The sulfur reduction protein DsrE poses a problem of mixed chemistry. At this site, strands, loops and helices set charged side chains beside small hydrophobic ones, so a binder must cover the nonpolar patches while compensating polar groups for the water it displaces. The binder here is a nanobody, numbered sequentially along its chain rather than by an antibody scheme. All structures and outcomes below are computed, not measured.

Target sequence: MSDLKLVLHVSEADRWHAALGNLVNLTALDDVPDVRVVANGSAVYVLQGEHDQLSHMAKAAAKGVVFQVCQNSLKAHDIPEKALPEWAATVPNGVLALAEAQQGGFAYIKP

Starting nanobody: EVQLVESGGGLVQTGDSLRLSCAASGSDSDFWLEAWFRQAPGKQRELVARVEGDDAPSYADFAKVRFTISRDTAKQTVYLQMSSLRPEDTAVYYCAVWDPTGRYWGQGTQVTVSS

A model of the two together, with the target as the first chain:
Amino acid sequence: MSDLKLVLHVSEADRWHAALGNLVNLTALDDVPDVRVVANGSAVYVLQGEHDQLSHMAKAAAKGVVFQVCQNSLKAHDIPEKALPEWAATVPNGVLALAEAQQGGFAYIKP
Amino acid sequence: EVQLVESGGGLVQTGDSLRLSCAASGSDSDFWLEAWFRQAPGKQRELVARVEGDDAPSYADFAKVRFTISRDTAKQTVYLQMSSLRPEDTAVYYCAVWDPTGRYWGQGTQVTVSS
């Protein structure tokens, strides 16, 4: 099993295309690393409703990718937590979640 | 360090049921995601079922009708009830849990379904 730990930081809505490409490649590996995605800023807009990118995120989550959504960003954009899909978790502060993951040995990746 | 011990695997016949258990120890915090995966010979490890917090479980398509994930948080144990087993379910079954520090795997339990 892979010892690699990666945290992908998506802070802008238009970067999900690249982030999802990375997730497809990472989850196709024989030994899938421990991958987290932290979404803050305008990226949180994409995590609601029903659309193709959200379906691709759900597939990544089904392969063990953990999605963490910044509560401060949701509040700033007037998005209620209940609008998020069931596989997405919230964290109080996305920047702190990134820092804590890196202190725990996660490599920081900004797609 | 978190340690996971799977049990309940074995050799069974087509149509039989099994209940797998995964007991966790060594964690100071609650897990926020628990799952079962399986790996058949020559294949990539694949998700069977997962449960996150108090949310409803989700399942891979092959498992939706025949398998049920459940948990007993007081015992820090996650279960996989498997029914109507088929030879293609033959695999090593792994439990996995996640907390803030990472993802943890058990060593696996073999399930073999004979025709």
């Amino acid at each position: 099993m892979s010892d690699l730990k990666l945290v992908l930081h998506v802070s802008e809505a238009d970067r999900w295309h690249a982030a999802l490409g990375n997730l497809v490649n990472l989850t196709a590996l024989d030994d899938v690393p421990d991958v987290r995605v932290v979404a803050n800023g305008s990226a949180v807009y994409v995590l609601q409703g029903e659309h193709d990118q959200l379906s691709h995120m759900a597939k990544a989550a089904a392969k063990g990718v953990v999605f963490q959504v910044c509560q401060n960003s949701l509040k700033a954009h007037d998005i209620p937590e209940k609008a998020l899909p069931e596989w997405a978790a919230t964290v109080p502060n996305g920047v702190l979640a990134l820092a804590e993951a890196q202190q725990g040995g996660f490599a920081y990746i900004k797609p | 360090e978190v340690q996971l011990v799977e049990s309940g695997g074995g050799l069974v016949q087509t149509g039989d049921s099994l209940r797998l258990s995964c007991a966790a120890s060594g964690s100071d915090s609650d897990f926020w995601l628990e799952a079962w995966f399986r790996q058949a010979p020559g294949k990539q490890r694949e998700l069977v079922a997962r449960v996150e917090g108090d949310d409803a479980p989700s399942y891979a398509d092959f498992a939706k009708v025949r398998f049920t994930i459940s948990r007993d948080t007081a015992k820090q144990t996650v279960y996989l009830q498997m029914s109507s087993l088929r030879p293609e379910d033959t695999a090593v079954y792994y439990c996995a849990v996640w907390d803030p520090t990472g993802r943890y795997w058990g060593q696996g339990t073999q399930v073999t379904v004979s025709s």

At the outset, the nanobody's CDR3 backbone hydrogen-bonds to target Lys5, Asp34 and Arg36. CDR1 lies against target Arg36 and Val66, CDR2 reaches the backbone of Ala61, and the framework meets Met1, Thr27, Leu29 and Ala62. Each mutant is made from the current lead, the best design so far, and compared with it.

## Mutant 1: both loop arginines and Asp55

Arg50→Gln + Asp55→Thr + Arg103→Phe alters CDR2 and CDR3. Arg50 hydrogen-bonds to the backbone of target Ala61, while Asp55 has no lasting partner. Arg103 bonds to the backbone of target Val32 and meets Asp34 through both packing and a main-chain hydrogen bond.

The combination is predicted to impair binding and is dropped. The mutant cannot be placed reliably on the target. Losing the arginines' hydrogen-bond donors is a plausible cause, though the edits cannot be separated.

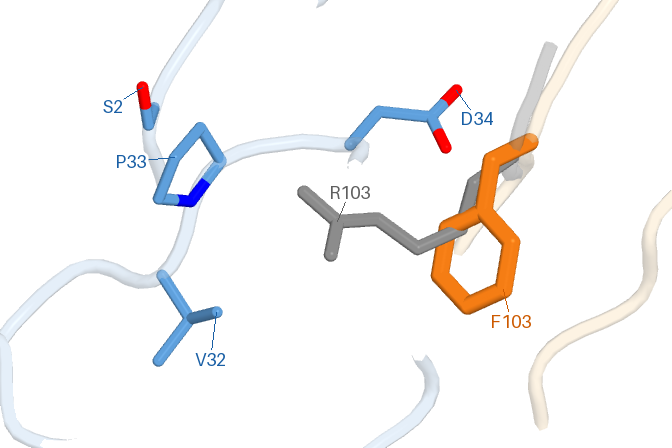
Arg103→Phe laid onto the earlier pose, with the old side chain gray, the new one orange, and target Ser2, Val32, Pro33 and Asp34 blue. Throughout, dashed lines are the polar contacts of just the one model drawn; the text follows the consensus of the predictions, so the two can differ.

## Mutant 2: the CDR2 proline

Pro57→Thr replaces a residue with no consistent target contact. Predicted affinity increases, and this becomes the current lead. Thr57 only grazes target Glu86, hardly enough to explain the gain. Removing the proline ring may let CDR2 settle differently, and in this design the binder's Arg50 engages target Trp87 instead of Ala61.

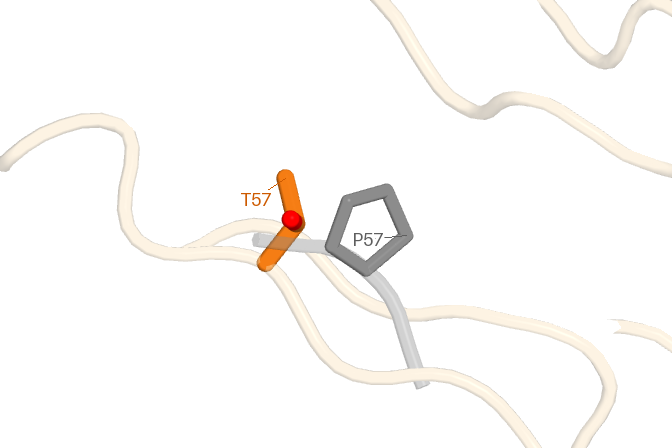
Pro57→Thr, with no target residue near enough to draw.

## Mutant 3: Glu52 and Trp98

Glu52→Val + Trp98→Ser changes a CDR2 glutamate that skims target residues Glu86 to Ala89 and a CDR3 tryptophan resting on target Val66. The result is a predicted loss, and neither edit is kept.

Val52 settles against target Ala89, but Ser98 has no stable partner. The binder's Arg103 gives up its bonds to target Val32 and Pro33 and its packing against Asp34, turning to the Gly64 backbone, while Arg50 regains target Ala61. Removing the large indole may let the whole interface shift.

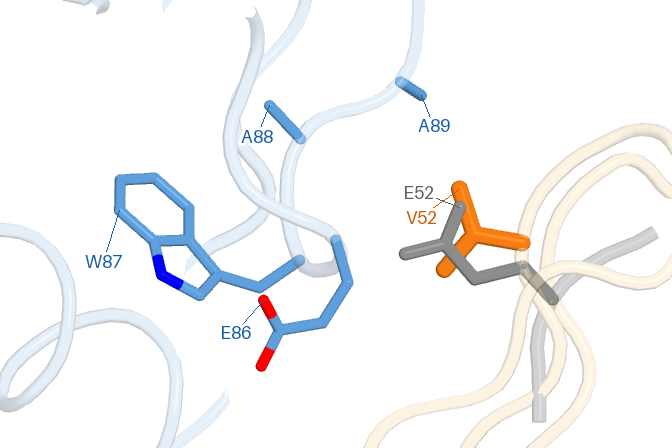
Glu52→Val beside target Glu86, Trp87, Ala88 and Ala89.

## Mutant 4: threonine at 52

Glu52→Thr changes only that glutamate, with its faint contacts along target Glu86 to Ala89. Predicted binding is essentially unchanged, so the current lead stays. Thr52 makes no persistent contact, suggesting that the glutamate contributes little here and pointing tentatively to Trp98→Ser as the previous mutant's liability.

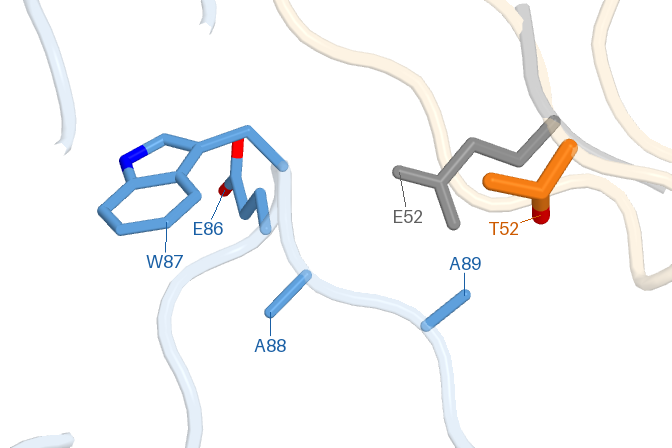
Glu52→Thr alongside target residues Glu86 to Ala89.

## Mutant 5: aliphatic side chains

In Arg50→Ile + Glu52→Ala + Pro100→Ile, the outgoing arginine lies against target Trp87 and bonds to its backbone. Glu52 brushes the same stretch, and the Pro100 backbone in CDR3 bonds to target Arg36.

The modelled interaction gets much weaker, and the edits are discarded. No dependable bound arrangement emerges. Isoleucine cannot reproduce the arginine's side-chain hydrogen bond, and losing proline may also loosen CDR3.

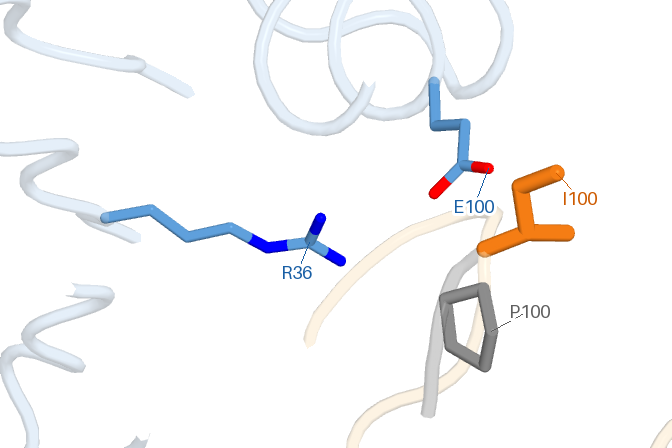
Pro100→Ile with target Arg36 and Glu100.

## Mutant 6: Ala56 and Thr101

Ala56→Lys + Thr101→Ser pairs a CDR2 position lacking a regular partner with a CDR3 position whose backbone bonds to target Lys5. The pair is computed to be favorable, and both edits enter the current lead.

Lys56 lies along target Glu86 and hydrogen-bonds to the Ala88 backbone, while Ser101 preserves the Lys5 bond. A long, positive side chain beside an acidic loop residue is the likelier source of the gain, although neither edit is tested alone.

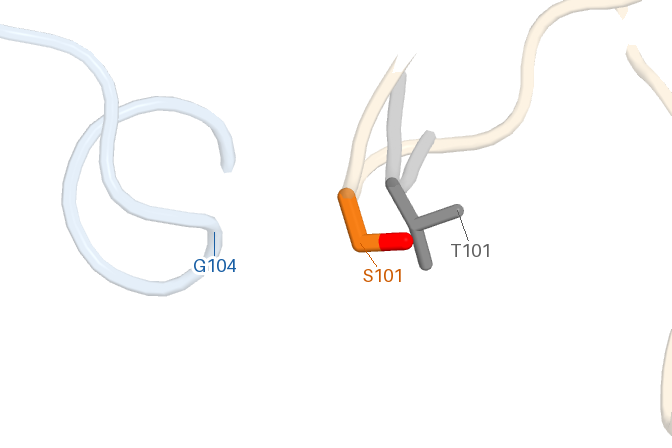
Thr101→Ser near target Gly104.

## Mutant 7: the CDR1 aromatic

Trp32→Phe shrinks the binder ring that rests against target Arg36. This is predicted to improve binding and is carried forward. Phe32 keeps that contact, and the binder's Gly102 backbone gains a hydrogen bond to the same arginine. The smaller ring probably gives Arg36 room to align with CDR3.

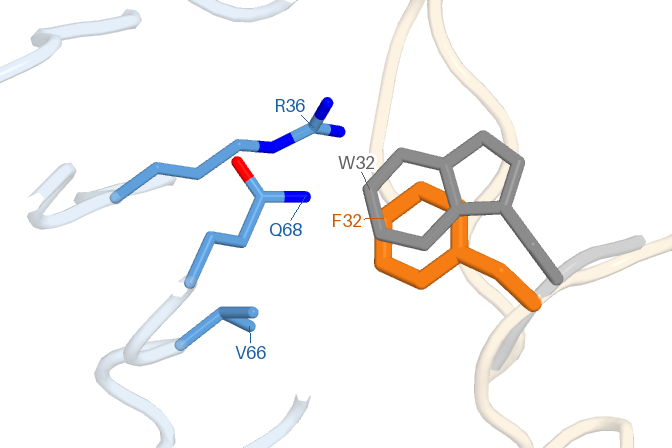
Trp32→Phe among target Arg36, Val66 and Gln68.

## Mutant 8: Lys56, Trp98 and Arg103

Lys56→Asn + Trp98→Phe + Arg103→Tyr spans the interface. Lys56 contacts target Glu86 and Ala88, Trp98 covers Val66, and Arg103 holds Asp34 and the backbone of Val32 and Pro33.

Predicted affinity decreases sharply, leaving the current lead in place. The mutant's position is too uncertain to assign contacts. Asparagine has less reach than lysine, phenylalanine less surface than tryptophan, and tyrosine lacks arginine's charge and spread of donors. Any of these could contribute.

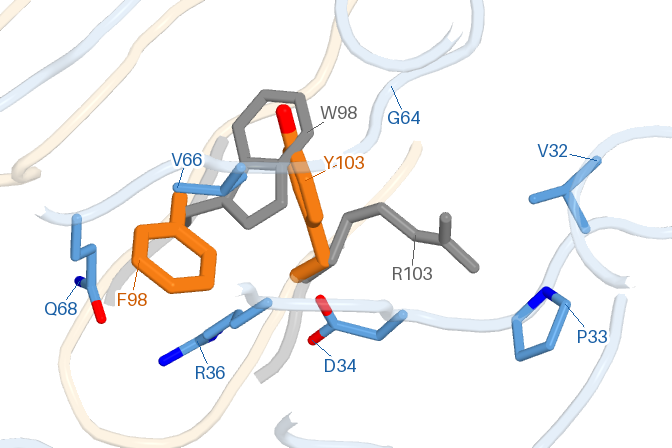
Arg103→Tyr and Trp98→Phe laid onto the earlier pose, near target Val32, Pro33, Asp34, Arg36 and Val66.

## Mutant 9: Ser58, Tyr59 and Pro100

Ser58→Thr + Tyr59→Arg + Pro100→Leu edits CDR2 where Ser58 presses against target Glu86 and Tyr59 brushes it, and removes the proline whose backbone bonds to target Arg36. The set is computed to be unfavorable and is not retained.

Thr58 adds a hydrogen bond to the Glu86 backbone, and Arg59 stays peripheral. Leu100 loses the Arg36 bond and merely skims target Arg36, Glu100 and Phe106. Disturbing CDR3 may cost more than the new CDR2 bond returns.

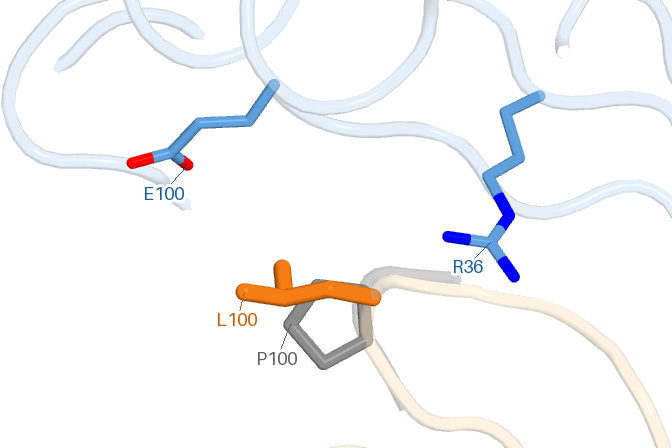
Pro100→Leu beside target Arg36 and Glu100.

## Mutant 10: Phe32, Arg50 and Arg103

Phe32→Ala + Arg50→Thr + Arg103→Pro replaces the partners of target Arg36, Trp87 and the Val32 to Asp34 stretch, respectively. A large predicted loss follows, and the current lead stands.

There is no trustworthy complex to inspect. All three replacements offer less surface, and proline also lacks a backbone NH, so several attachments may fail together.

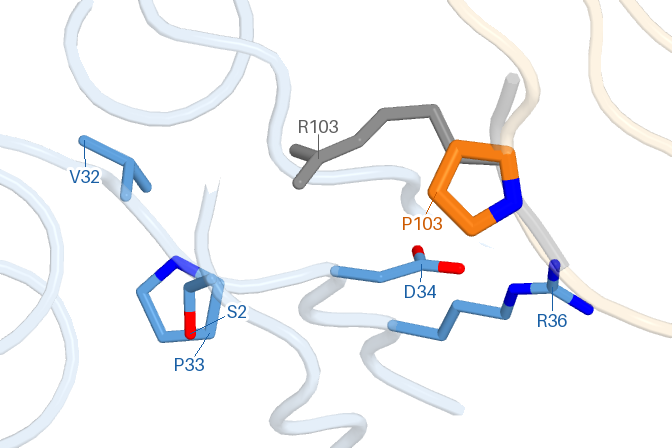
Arg103→Pro laid onto the earlier pose, with target Ser2, Val32, Pro33, Asp34 and Arg36.

## Mutant 11: Glu34, Asp55 and Ser58

Glu34→Met + Asp55→Gly + Ser58→Ala removes binder acids in CDR1 and CDR2, neither in sustained target contact, and trims the serine beside target Glu86. The modelled interaction gets stronger, and all three edits join the current lead.

Ala58 sits against both target Glu86 and Trp87, while Met34 and Gly55 remain without partners. The gain could reflect a snugger fit, a more adaptable CDR2, or less negative charge near the target's acidic residues.

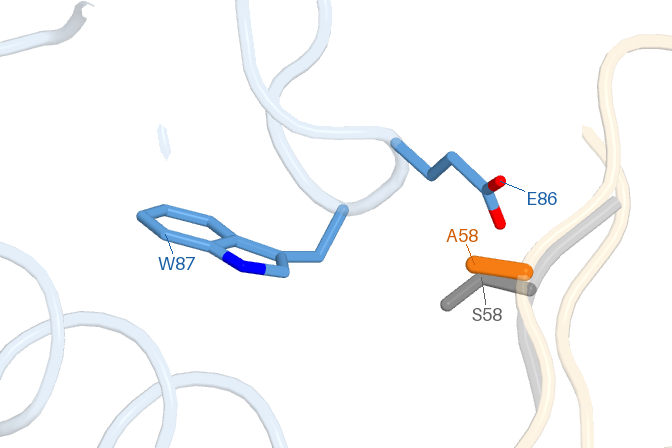
Ser58→Ala next to target Glu86 and Trp87.

## Mutant 12: tryptophan at 52

Glu52→Trp enlarges a side chain that now rests on target Ala89. Predicted affinity decreases, so glutamate stays. Trp52 reaches both target Val66 and Ala89, but the binder's Leu33 loses Val66 and its Arg50 loses the bond to the Trp87 backbone. The indole seems to win its contact by crowding out its neighbors.

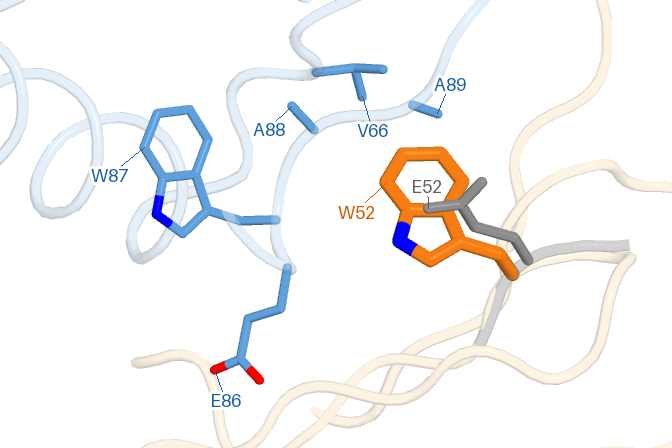
Glu52→Trp with target Val66 and residues Glu86 to Ala89.

## Mutant 13: histidine at 58

Ala58→His puts a ring where a methyl meets target Glu86 and Trp87. The edit is computed to be roughly neutral and is not adopted. His58 contacts the same residues, so the position apparently has room for more bulk without rewarding it.

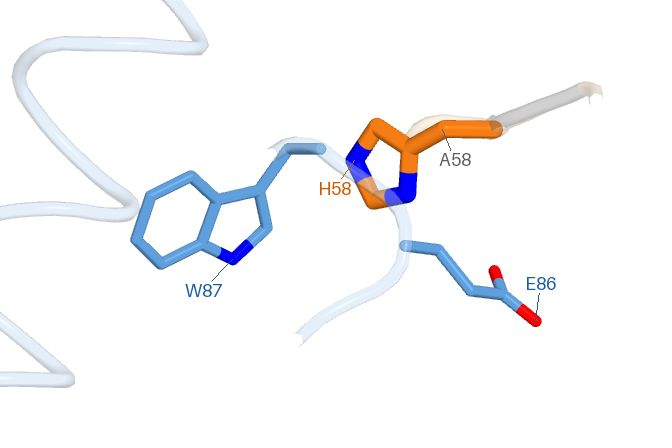
Ala58→His beside target Glu86 and Trp87.

## Mutant 14: Glu52 and Pro100

Glu52→Asp + Pro100→Ser shortens the side chain on target Ala89 and replaces the proline bonded to target Arg36. Together they are predicted to impair binding, and both are set aside.

Asp52 no longer holds Ala89. Ser100 loses the backbone bond, keeping only glancing contact with target Arg36, Glu100 and Phe106. Since leucine behaves similarly, proline's ring may be what aims this carbonyl, though position 100 is never edited alone.

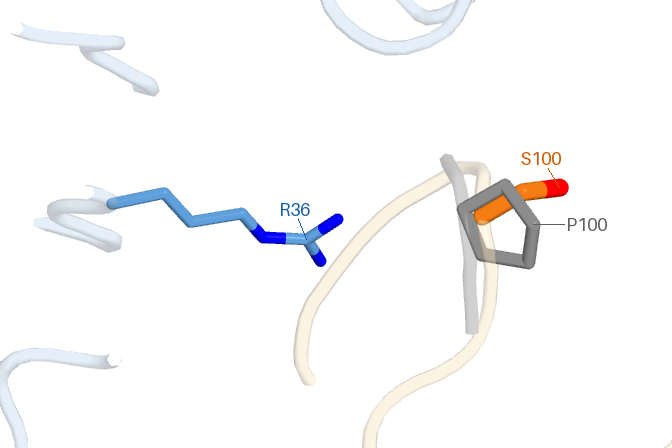
Pro100→Ser near target Arg36.

## Mutant 15: the CDR3 glycine

Gly102→Pro constrains a residue whose backbone bonds to target Arg36. It is computed to be strongly unfavorable, and glycine is retained.

Pro102 leans against target Lys5 instead, and the binder's Ser101 switches its backbone bond from Lys5 to Arg36. Proline probably cannot adopt the conformation that glycine allows, forcing the loop's hydrogen bonds out of register.

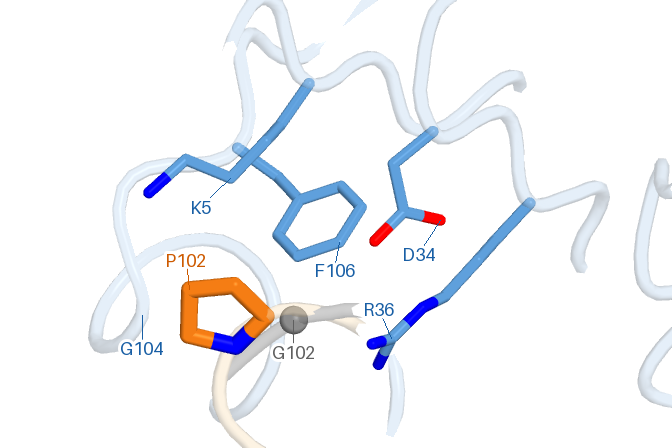
Gly102→Pro among target Lys5, Asp34, Arg36, Gly104 and Phe106.

## Mutant 16: Arg50 and Ser101

Arg50→Lys + Ser101→Asn exchanges the side chain holding target Trp87 and the residue whose backbone bonds to target Lys5. Predicted affinity stays about level, and the current lead is kept.

Lys50 preserves both the packing and the hydrogen bond at Trp87, suggesting that either long, positive donor serves. Asn101 keeps the Lys5 bond, as suits a main-chain interaction. The binder's Pro100 loses its bond to target Arg36 without evident cost, so that bond alone may not explain the losses seen when this proline is replaced.

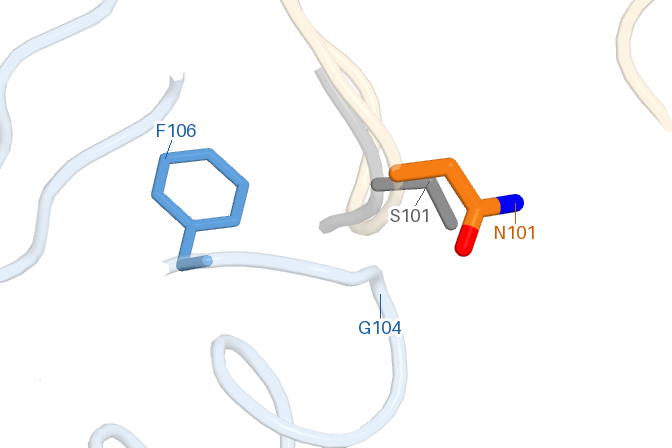
Ser101→Asn near target Gly104 and Phe106.

## The resulting design

The best design is mutant 11, carrying Trp32→Phe + Glu34→Met + Asp55→Gly + Ala56→Lys + Pro57→Thr + Ser58→Ala + Thr101→Ser. It shows a large predicted gain over the start, and its interface is modelled with confidence.

Final nanobody: EVQLVESGGGLVQTGDSLRLSCAASGSDSDFFLMAWFRQAPGKQRELVARVEGDGKTAYADFAKVRFTISRDTAKQTVYLQMSSLRPEDTAVYYCAVWDPSGRYWGQGTQVTVSS

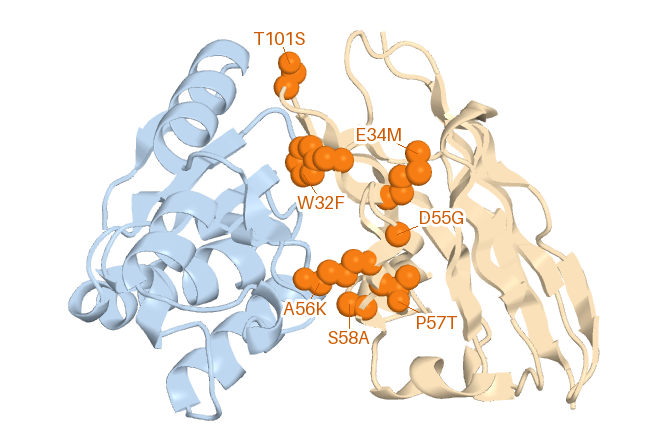
The whole final complex, with the target pale blue, the binder pale orange and the side chains that differ from the start as orange spheres.

## What DsrE wants from a binder

The predictions favor a CDR3 that presents its backbone, from Asp99 to Arg103, to target Lys5, Asp34 and Arg36. Pro100 and Gly102 appear to maintain that shape, while position 101 accepts several small polar residues. Beside this loop, the preferred binder has phenylalanine at 32 against target Arg36, with Leu33 and the broad ring of Trp98 over target Val66. Framework residues Phe37, Gln44, Leu47 and Trp105 complete the footprint.

They also favor long, positive side chains that reach the target's backbone: arginine or lysine at 50 for Trp87, lysine at 56 for Ala88, and arginine at 103 for Val32 and Pro33. These preferences, like that for Trp98, rest on combined edits. Elsewhere in CDR2, threonine is preferred to proline at 57, and alanine suffices at 58.

The predictions argue against proline at 102, tryptophan's bulk at 52, and combinations that remove Trp98, Pro100, Arg103 or the positive donor at 50. An added contact is unlikely to raise predicted affinity if it displaces the backbone hydrogen bonds already in place.